# Side-chain swaps in a nanobody designed against a phage head closure protein

The starting design is a nanobody (VHH) that sits mainly on the strands and loops of a phage head closure protein, engaging it through all three CDR loops and part of the framework.

Target sequence: MMPREVISFQRAETVRSDSGQRVKKWEPVPVLTNIPAERRKRKVSNDVTLNAKEEFIDLSITFWVRYDESITDNLRIIYNGQIYRILDIDRKFHDNSCLITCVKVND

Starting nanobody: QVQLQESGGGLVQPGGSLRLSCAASGFEFFLYDMYWVRQAPEKGLEWVSTIDLFRGPTYYADSVKGRFTVSRDNAKNTLYLQMNSLKPEDAAQYYCAKESLSLGYSGIDYRGQGTQVTVSS

This is the structural model for those sequences.
């Protein structure tokens, strides 16, 4: 285990804005803040077909982290000040880790 | 760059139905929560419905629950609102809106020109 990256997770809570609109308030998950991660290359062979509409899948990155039961697919990742949406969580039982595939979102 | 264009509004009798559409471009549509909001004359914006990113959960204001259904077609970058059993109080300008991201809150800060829904007997 030689992670070289640091990532943080946030969990959403739905709240009402001042105008009454339902919005998400993103809160840190304390046990998943500034945790060690290793960035891994994504293998294209895990996806059967690619075309222009699927090029966003090619923009994904994968983080290898220690498994923690708090890691769920309704979280998002903050990495280098940027927001990433979780696409997939692949639990690896043999070493108690998981691979998290995510995509950076621009806004 | 970000563009949202609503359509499908019109005049309908009470109890009738309409289907609104929202064509989106200029952003990765499937990665954002999408919203329907509405504004009646001399009133503020009222949240109507939310559909989470991908094809995630849907949410509705109590006033429309059971009558309205939000959906999305990520291949066509299009958001829909099926409105059934329409009431006079549903009359409003309807807007689709894109989630605005920040490190603390996801808000609603971009919307289209809207489409008018009128309900009259």
């Amino acid at each position: 285990m030689m992670p070289r990256e640091v990532i943080s997770f946030q969990r959403a809570e739905t709240v009402r804005s001042d105008s009454g609109q339902r919005v998400k308030k993103w809160e840190p998950v304390p046990v998943l803040t500034n945790i060690p991660a290793e960035r891994r290359k994504r293998k294209v062979s895990n996806d059967v077909t690619l075309n222009a509409k699927e090029e966003f899948i090619d923009l994904s990155i994968t983080f290898w982290v220690r498994y923690d039961e708090s890691i769920t697919d309704n979280l998002r990742i903050i990495y280098n000040g940027q927001i990433y949406r979780i696409l997939d969580i692949d639990r690896k039982f043999h070493d108690n880790s998981c691979l998290i595939t995510c995509v950076k979102v621009n806004d | 760059q970000v563009q949202l264009q609503e359509s499908g509004g019109g005049l309908v009798q009470p109890g009738g139905s309409l289907r609104l559409s929202c064509a989106a471009s200029g952003f990765e549509f499937f990665l954002y929560d999408m919203y329907w909001v509405r504004q009646a004359p001399e009133k503020g914006l009222e949240w109507v419905s939310t559909i989470d990113l991908f094809r995630g959960p849907t949410y509705y204001a109590d006033s429309v629950k059971g009558r309205f259904t939000v959906s999305r077609d990520n291949a066509k970058n299009t958001l829909y609102l099926q409105m059934n059993s329409l009431k006079p109080e549903d009359a409003a300008q309807y807007y689709c809106a894109k989630e605005s991201l920040s490190l603390g809150y996801s808000g609603i800060d971009y919307r289209g020109q809207g489409t008018q829904v009128t309900v009259s007997s």

Residues are numbered sequentially along each chain, not by an antibody scheme. The structures are computed, as is every verdict on whether a swap strengthens, weakens or maintains binding; nothing is measured.

Binder D33 and D52 form salt bridges with target K24, binder E99 with target R85, and binder K98 with target D107. The CDR3 backbone hydrogen-bonds to target Q10, K24, W26, R76 and D107. Nonpolar contacts include binder F30 on target F56, binder L31 on target V103 and V105, and binder F54 on target L87. Each variant is built from and compared with the current lead, initially this design.

## G104Q

Predicted binding is improved by G104Q, in CDR3. The glycine makes a backbone-to-backbone hydrogen bond with target W26, and glutamine keeps it without adding a contact, so the contacts do not explain the gain. One possibility is that replacing flexible glycine steadies the loop in its bound shape. The swap is carried forward.

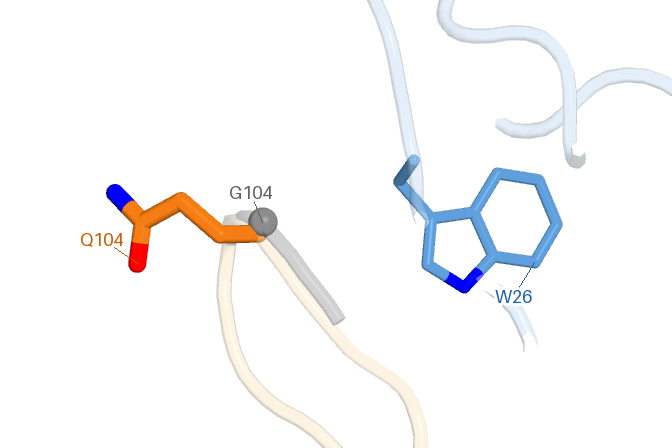
G104Q beside target W26, with the old side chain in gray, the new one in orange and the target in blue. The close-ups each come from a single predicted structure, whose polar contacts are dashed; the text goes by what most predictions agree on, which may be fewer bonds.

## Y35M

The CDR1 swap Y35M leaves predicted binding essentially unchanged. Tyrosine only grazes target R22, and methionine makes no lasting contact with the target, which suggests that the ring contributes little to the interface. The current lead keeps Y35.

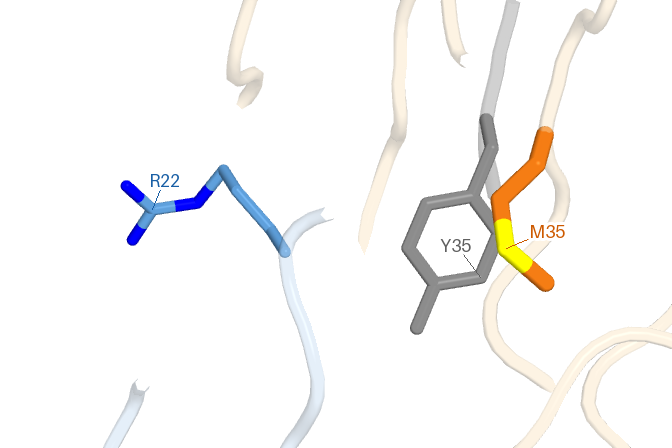
Y35M shown with target R22.

## S106T

S106T, in CDR3, scores below the current lead. Serine pairs its backbone with that of target K24 and hydrogen-bonds to target W26, and threonine does the same. The contacts offer no reason for the loss, though threonine's extra methyl group may be awkward where the chains run so close. Serine stays.

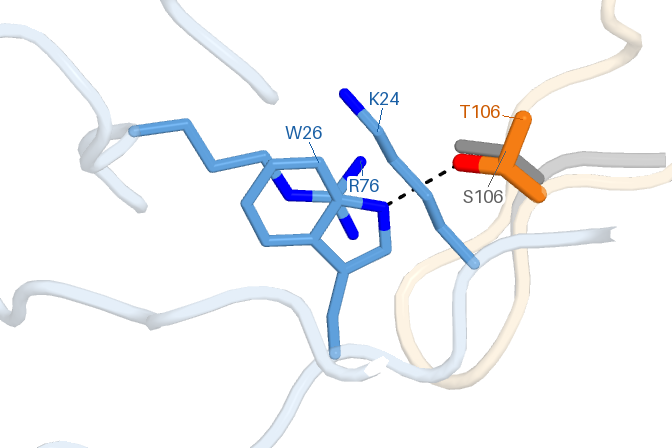
S106T among target K24, W26 and R76.

## Y32K+E99R

Combining Y32K in CDR1 with E99R in CDR3 is predicted to diminish binding sharply. In the current lead, binder Y32 hydrogen-bonds to the backbone of target N106, and binder E99 pairs with target R85. The variant cannot be placed reliably on the target, so its contacts are unknown. Repulsion between the new arginine and target R85 is plausible, but this variant alone cannot divide the loss between the swaps. Neither is kept.

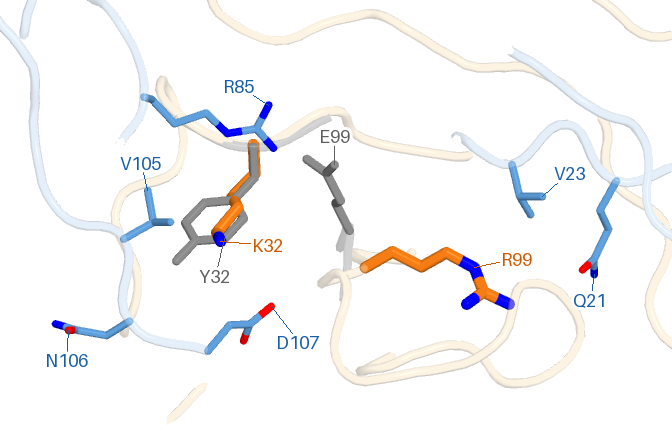
Y32K+E99R laid onto the earlier design's pose, with target Q21, V23, R85, V105, N106 and D107.

## Y32W

With Y32W, predicted binding is reduced. Tryptophan rests against target V105 and N106, but tyrosine's hydrogen bond to the N106 backbone is gone. The larger ring apparently does not make up for that directional polar contact, and the swap is dropped.

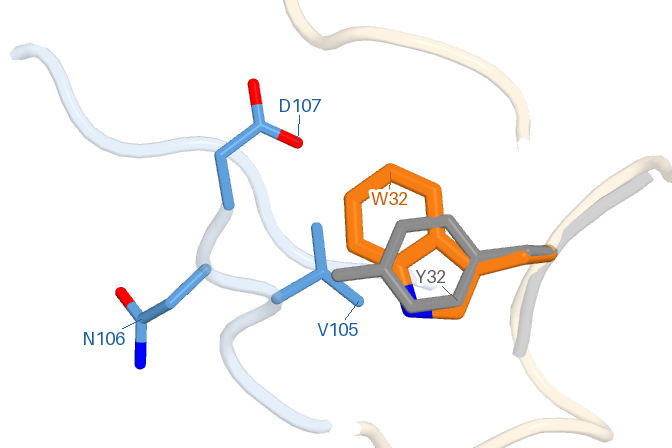
Y32W next to target V105, N106 and D107.

## E99R

On its own, E99R scores far below the current lead. The glutamate that bridges to target R85 is lost, and no dependable bound arrangement emerges. The likely cause is that an attraction between opposite charges becomes a repulsion between arginines. This swap is therefore enough to produce a large loss like that of Y32K+E99R, while the effect of Y32K remains unknown. Binder E99 is retained.

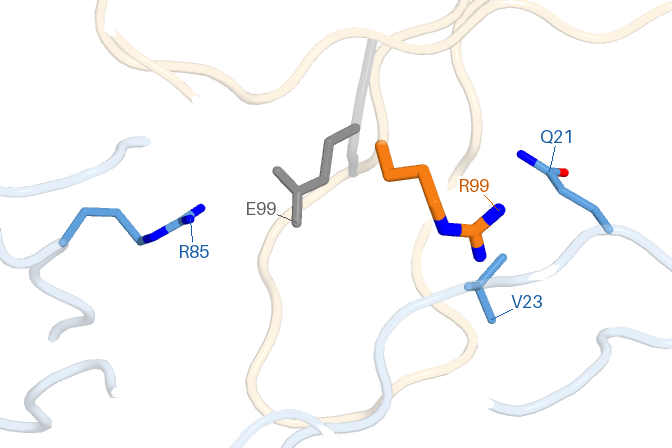
E99R with target Q21, V23 and R85.

## S102V

Predicted binding is greatly reduced by the CDR3 swap S102V. Serine hydrogen-bonds through its backbone to target R76, whereas the valine variant's position on the target is too uncertain to assign contacts. Valine has the same backbone groups, so the effect may be indirect: its branched, nonpolar side chain could crowd the site or distort the loop. The variant is set aside.

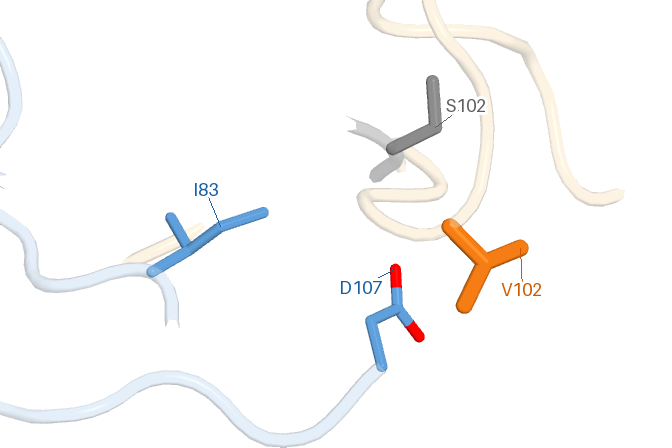
S102V superimposed on the earlier design's pose, with target I83 and D107.

## Y59E+L103W

The variant carrying Y59E in CDR2 and L103W in CDR3 scores below the current lead. Before the swaps, binder Y59 lies against target R22, while binder L103 makes a backbone hydrogen bond to target Q10 and nestles against target I78 and I83. Afterwards, the complex cannot be modelled with confidence. Glutamate could in principle pair with the arginine but gives up an aromatic surface, and tryptophan may be too bulky for the isoleucine patch. Either or both could be responsible, and neither is adopted.

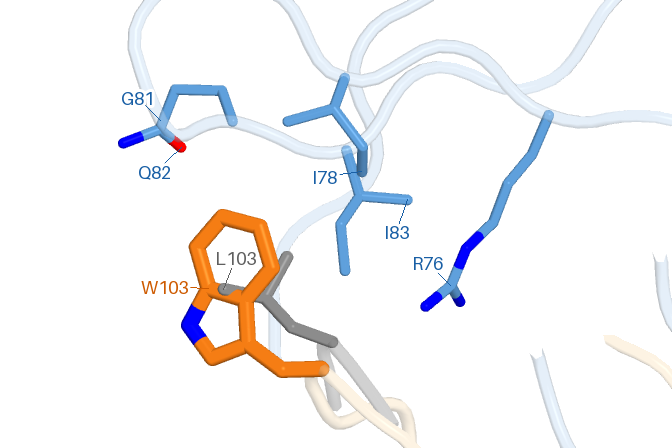
The L103W swap with target R76, I78, G81, Q82 and I83.

## S102E

S102E is predicted to diminish binding. Glutamate preserves the backbone hydrogen bond to target R76, and binder Y32 even gains contact with target D107, so the contacts leave the loss unexplained. Since both valine and glutamate fall short, this position may favor serine's small size. The current lead keeps S102.

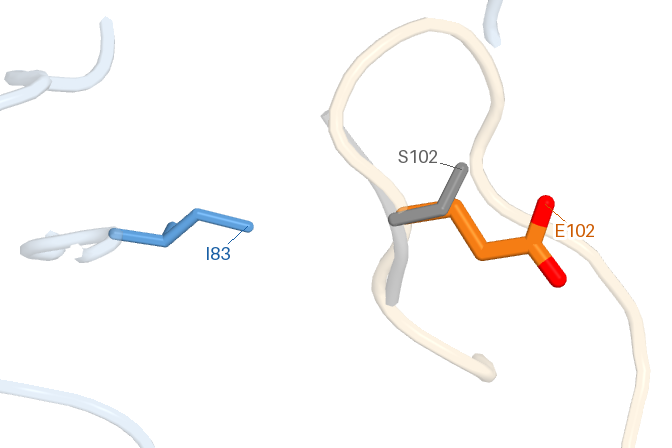
S102E beside target I83.

## Y35P

Y35P scores about level with the current lead. As with methionine, the faint contact with target R22 disappears and nothing stable replaces it. The modelled interface seems indifferent to this side chain, although that does not show that a real nanobody would fold well with proline here. The swap is not taken up.

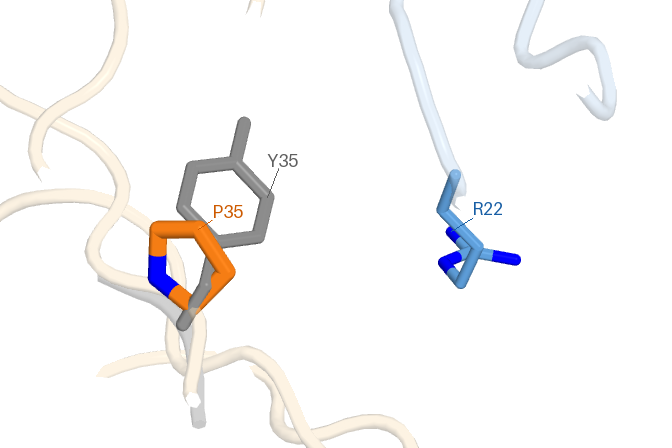
Y35P shown with target R22.

## F54L

F54L, in CDR2, is predicted to boost binding. Phenylalanine and leucine both lean on target L87, so the contact stays hydrophobic and no new partner accounts for the gain. The smaller aliphatic side chain may simply fit that surface more comfortably. The current lead becomes G104Q+F54L.

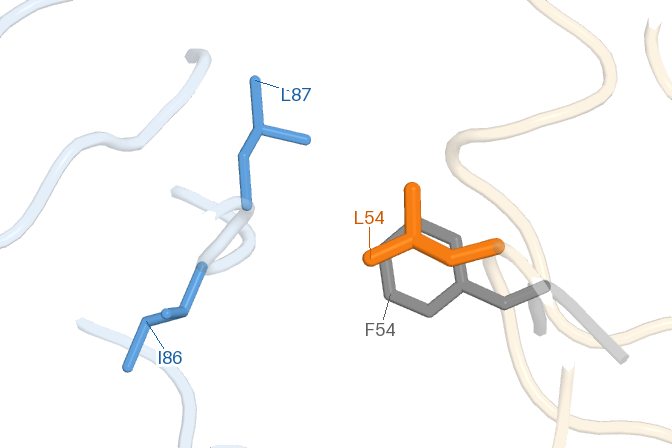
F54L next to target I86 and L87.

## R55K

Predicted binding is effectively unchanged by R55K, in CDR2. Arginine has no persistent partner on the target, and lysine, with the same charge, only brushes target D47, L50 and N51. Such glancing contacts appear to add little, and the current lead stays as it is.

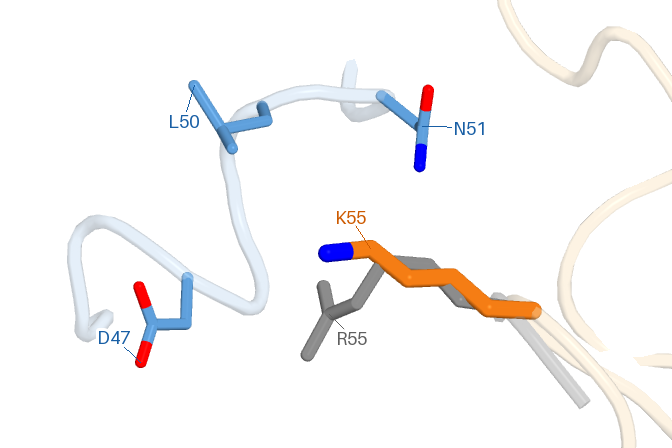
R55K with target D47, L50 and N51.

## I108P

The CDR3 variant I108P scores above the current lead. Isoleucine at this stage just reaches target R22, while proline lightly meets target Q21, R22 and V23. These contacts are marginal, so the benefit may instead come from proline's ring restricting the loop near its hydrogen-bonded stretch. I108P joins G104Q and F54L.

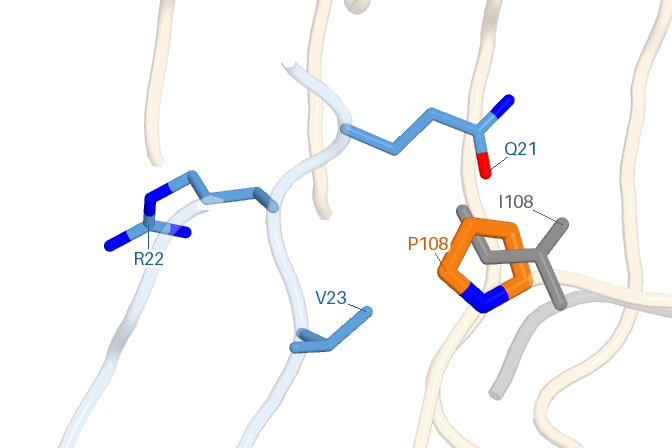
I108P alongside target Q21, R22 and V23.

## Y32W revisited

Made in the G104Q+F54L+I108P background, Y32W again reduces predicted binding. Tyrosine here touches target V105 and hydrogen-bonds to the backbone of target N106. Tryptophan spreads across target V105, N106 and D107 but lacks that bond. The same result in a different background supports the inference that the hydrogen bond is worth more than broader packing. Tyrosine remains.

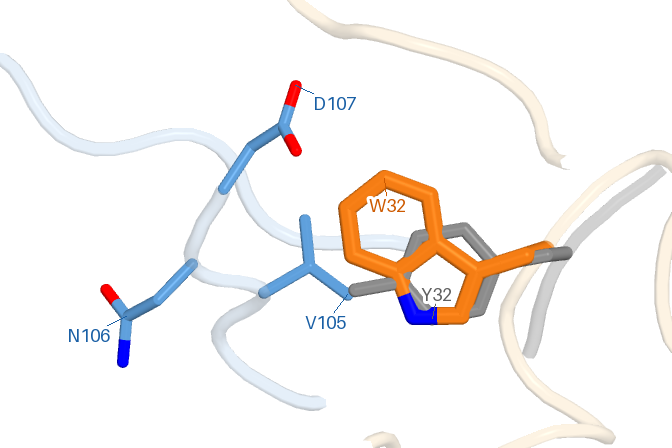
Y32W with target V105, N106 and D107.

## R55Q

R55Q scores on a par with the current lead. Neither arginine nor glutamine holds a stable contact with the target, and a new contact between binder E28 and target F56 brings no evident benefit. The positive charge at this position seems dispensable. The swap is not carried forward.

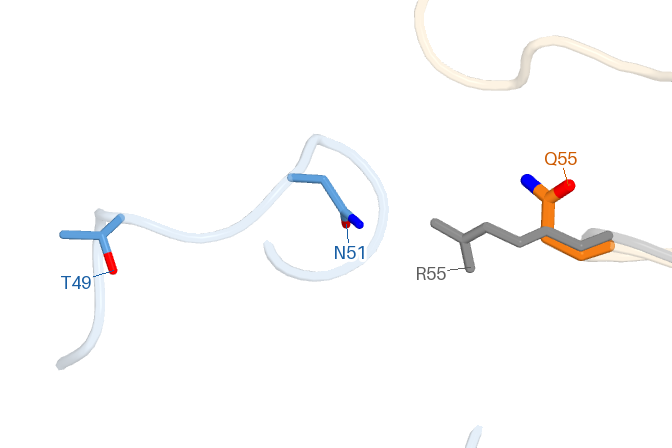
R55Q with target T49 and N51.

## L53A+R55K

Predicted binding is improved by the CDR2 pair L53A+R55K. Alanine sits against target R85 as leucine does, and lysine, like arginine, finds no regular partner. Neighboring binder L54 now also reaches target R85, perhaps because the shorter side chain at 53 makes room. R55K alone is neutral in an earlier lead, but L53A is never tested separately, so the gain belongs to the pair. Both swaps are kept.

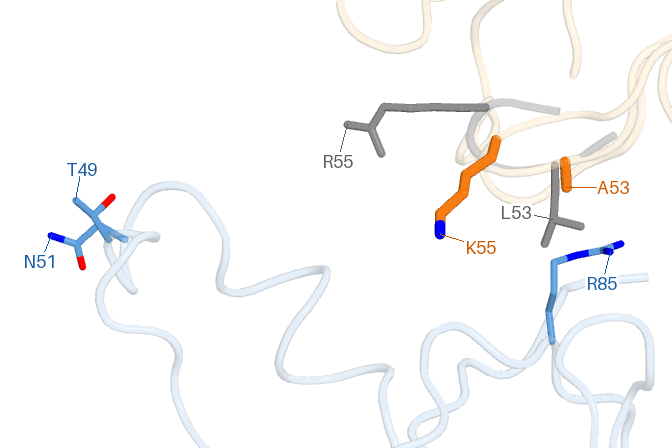
L53A+R55K with target T49, N51 and R85.

## L53A+F54L+R55K+G104Q+I108P

The best design overall carries these five swaps. It scores far above the starting nanobody, and its interface is predicted with confidence.

Final nanobody: QVQLQESGGGLVQPGGSLRLSCAASGFEFFLYDMYWVRQAPEKGLEWVSTIDALKGPTYYADSVKGRFTVSRDNAKNTLYLQMNSLKPEDAAQYYCAKESLSLQYSGPDYRGQGTQVTVSS

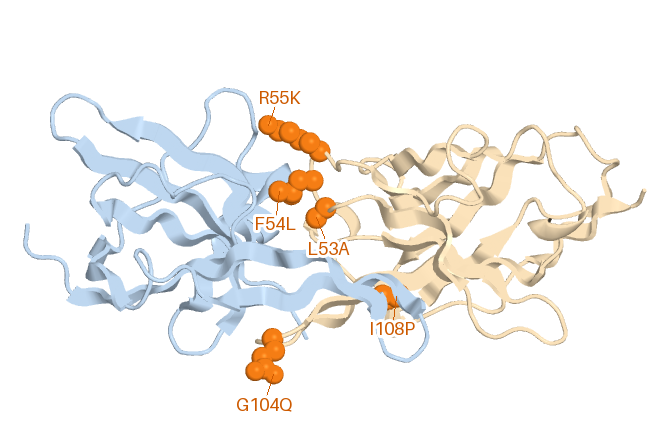
The whole final complex, with the target in pale blue, the binder in pale orange and the side chains that differ from the start as orange spheres.

## What the predictions favor against this target

The predictions favor acidic side chains opposite target R85 and K24. The evidence is strongest for binder E99, which pairs with the arginine; binder D33 and D52 pair with the lysine but are never varied. Hydrophobic and aromatic residues supply the modelled packing: binder F30 on target F56, binder L31 and L101 around target V105, binder L103 on target I78 and I83, and binder W47 and Y59 on target R22. At binder position 32, tyrosine is preferred, probably for its hydrogen bond to the target backbone.

CDR3 makes most of its hydrogen bonds through its backbone and appears to need side chains that support its shape: small serines at 102 and 106, glutamine over glycine at 104, and proline over isoleucine at 108. In CDR2, the predictions favor compact nonpolar residues near target R85 and L87, with leucine at binder position 54 and alanine at 53, the latter tested only with lysine at 55. Single swaps at binder positions 35 and 55 make little difference.

The changes to avoid in the binder are, above all, arginine at 99 and valine at 102. Smaller predicted losses come from glutamate at 102, threonine at 106, tryptophan at 32 and the Y59E+L103W combination.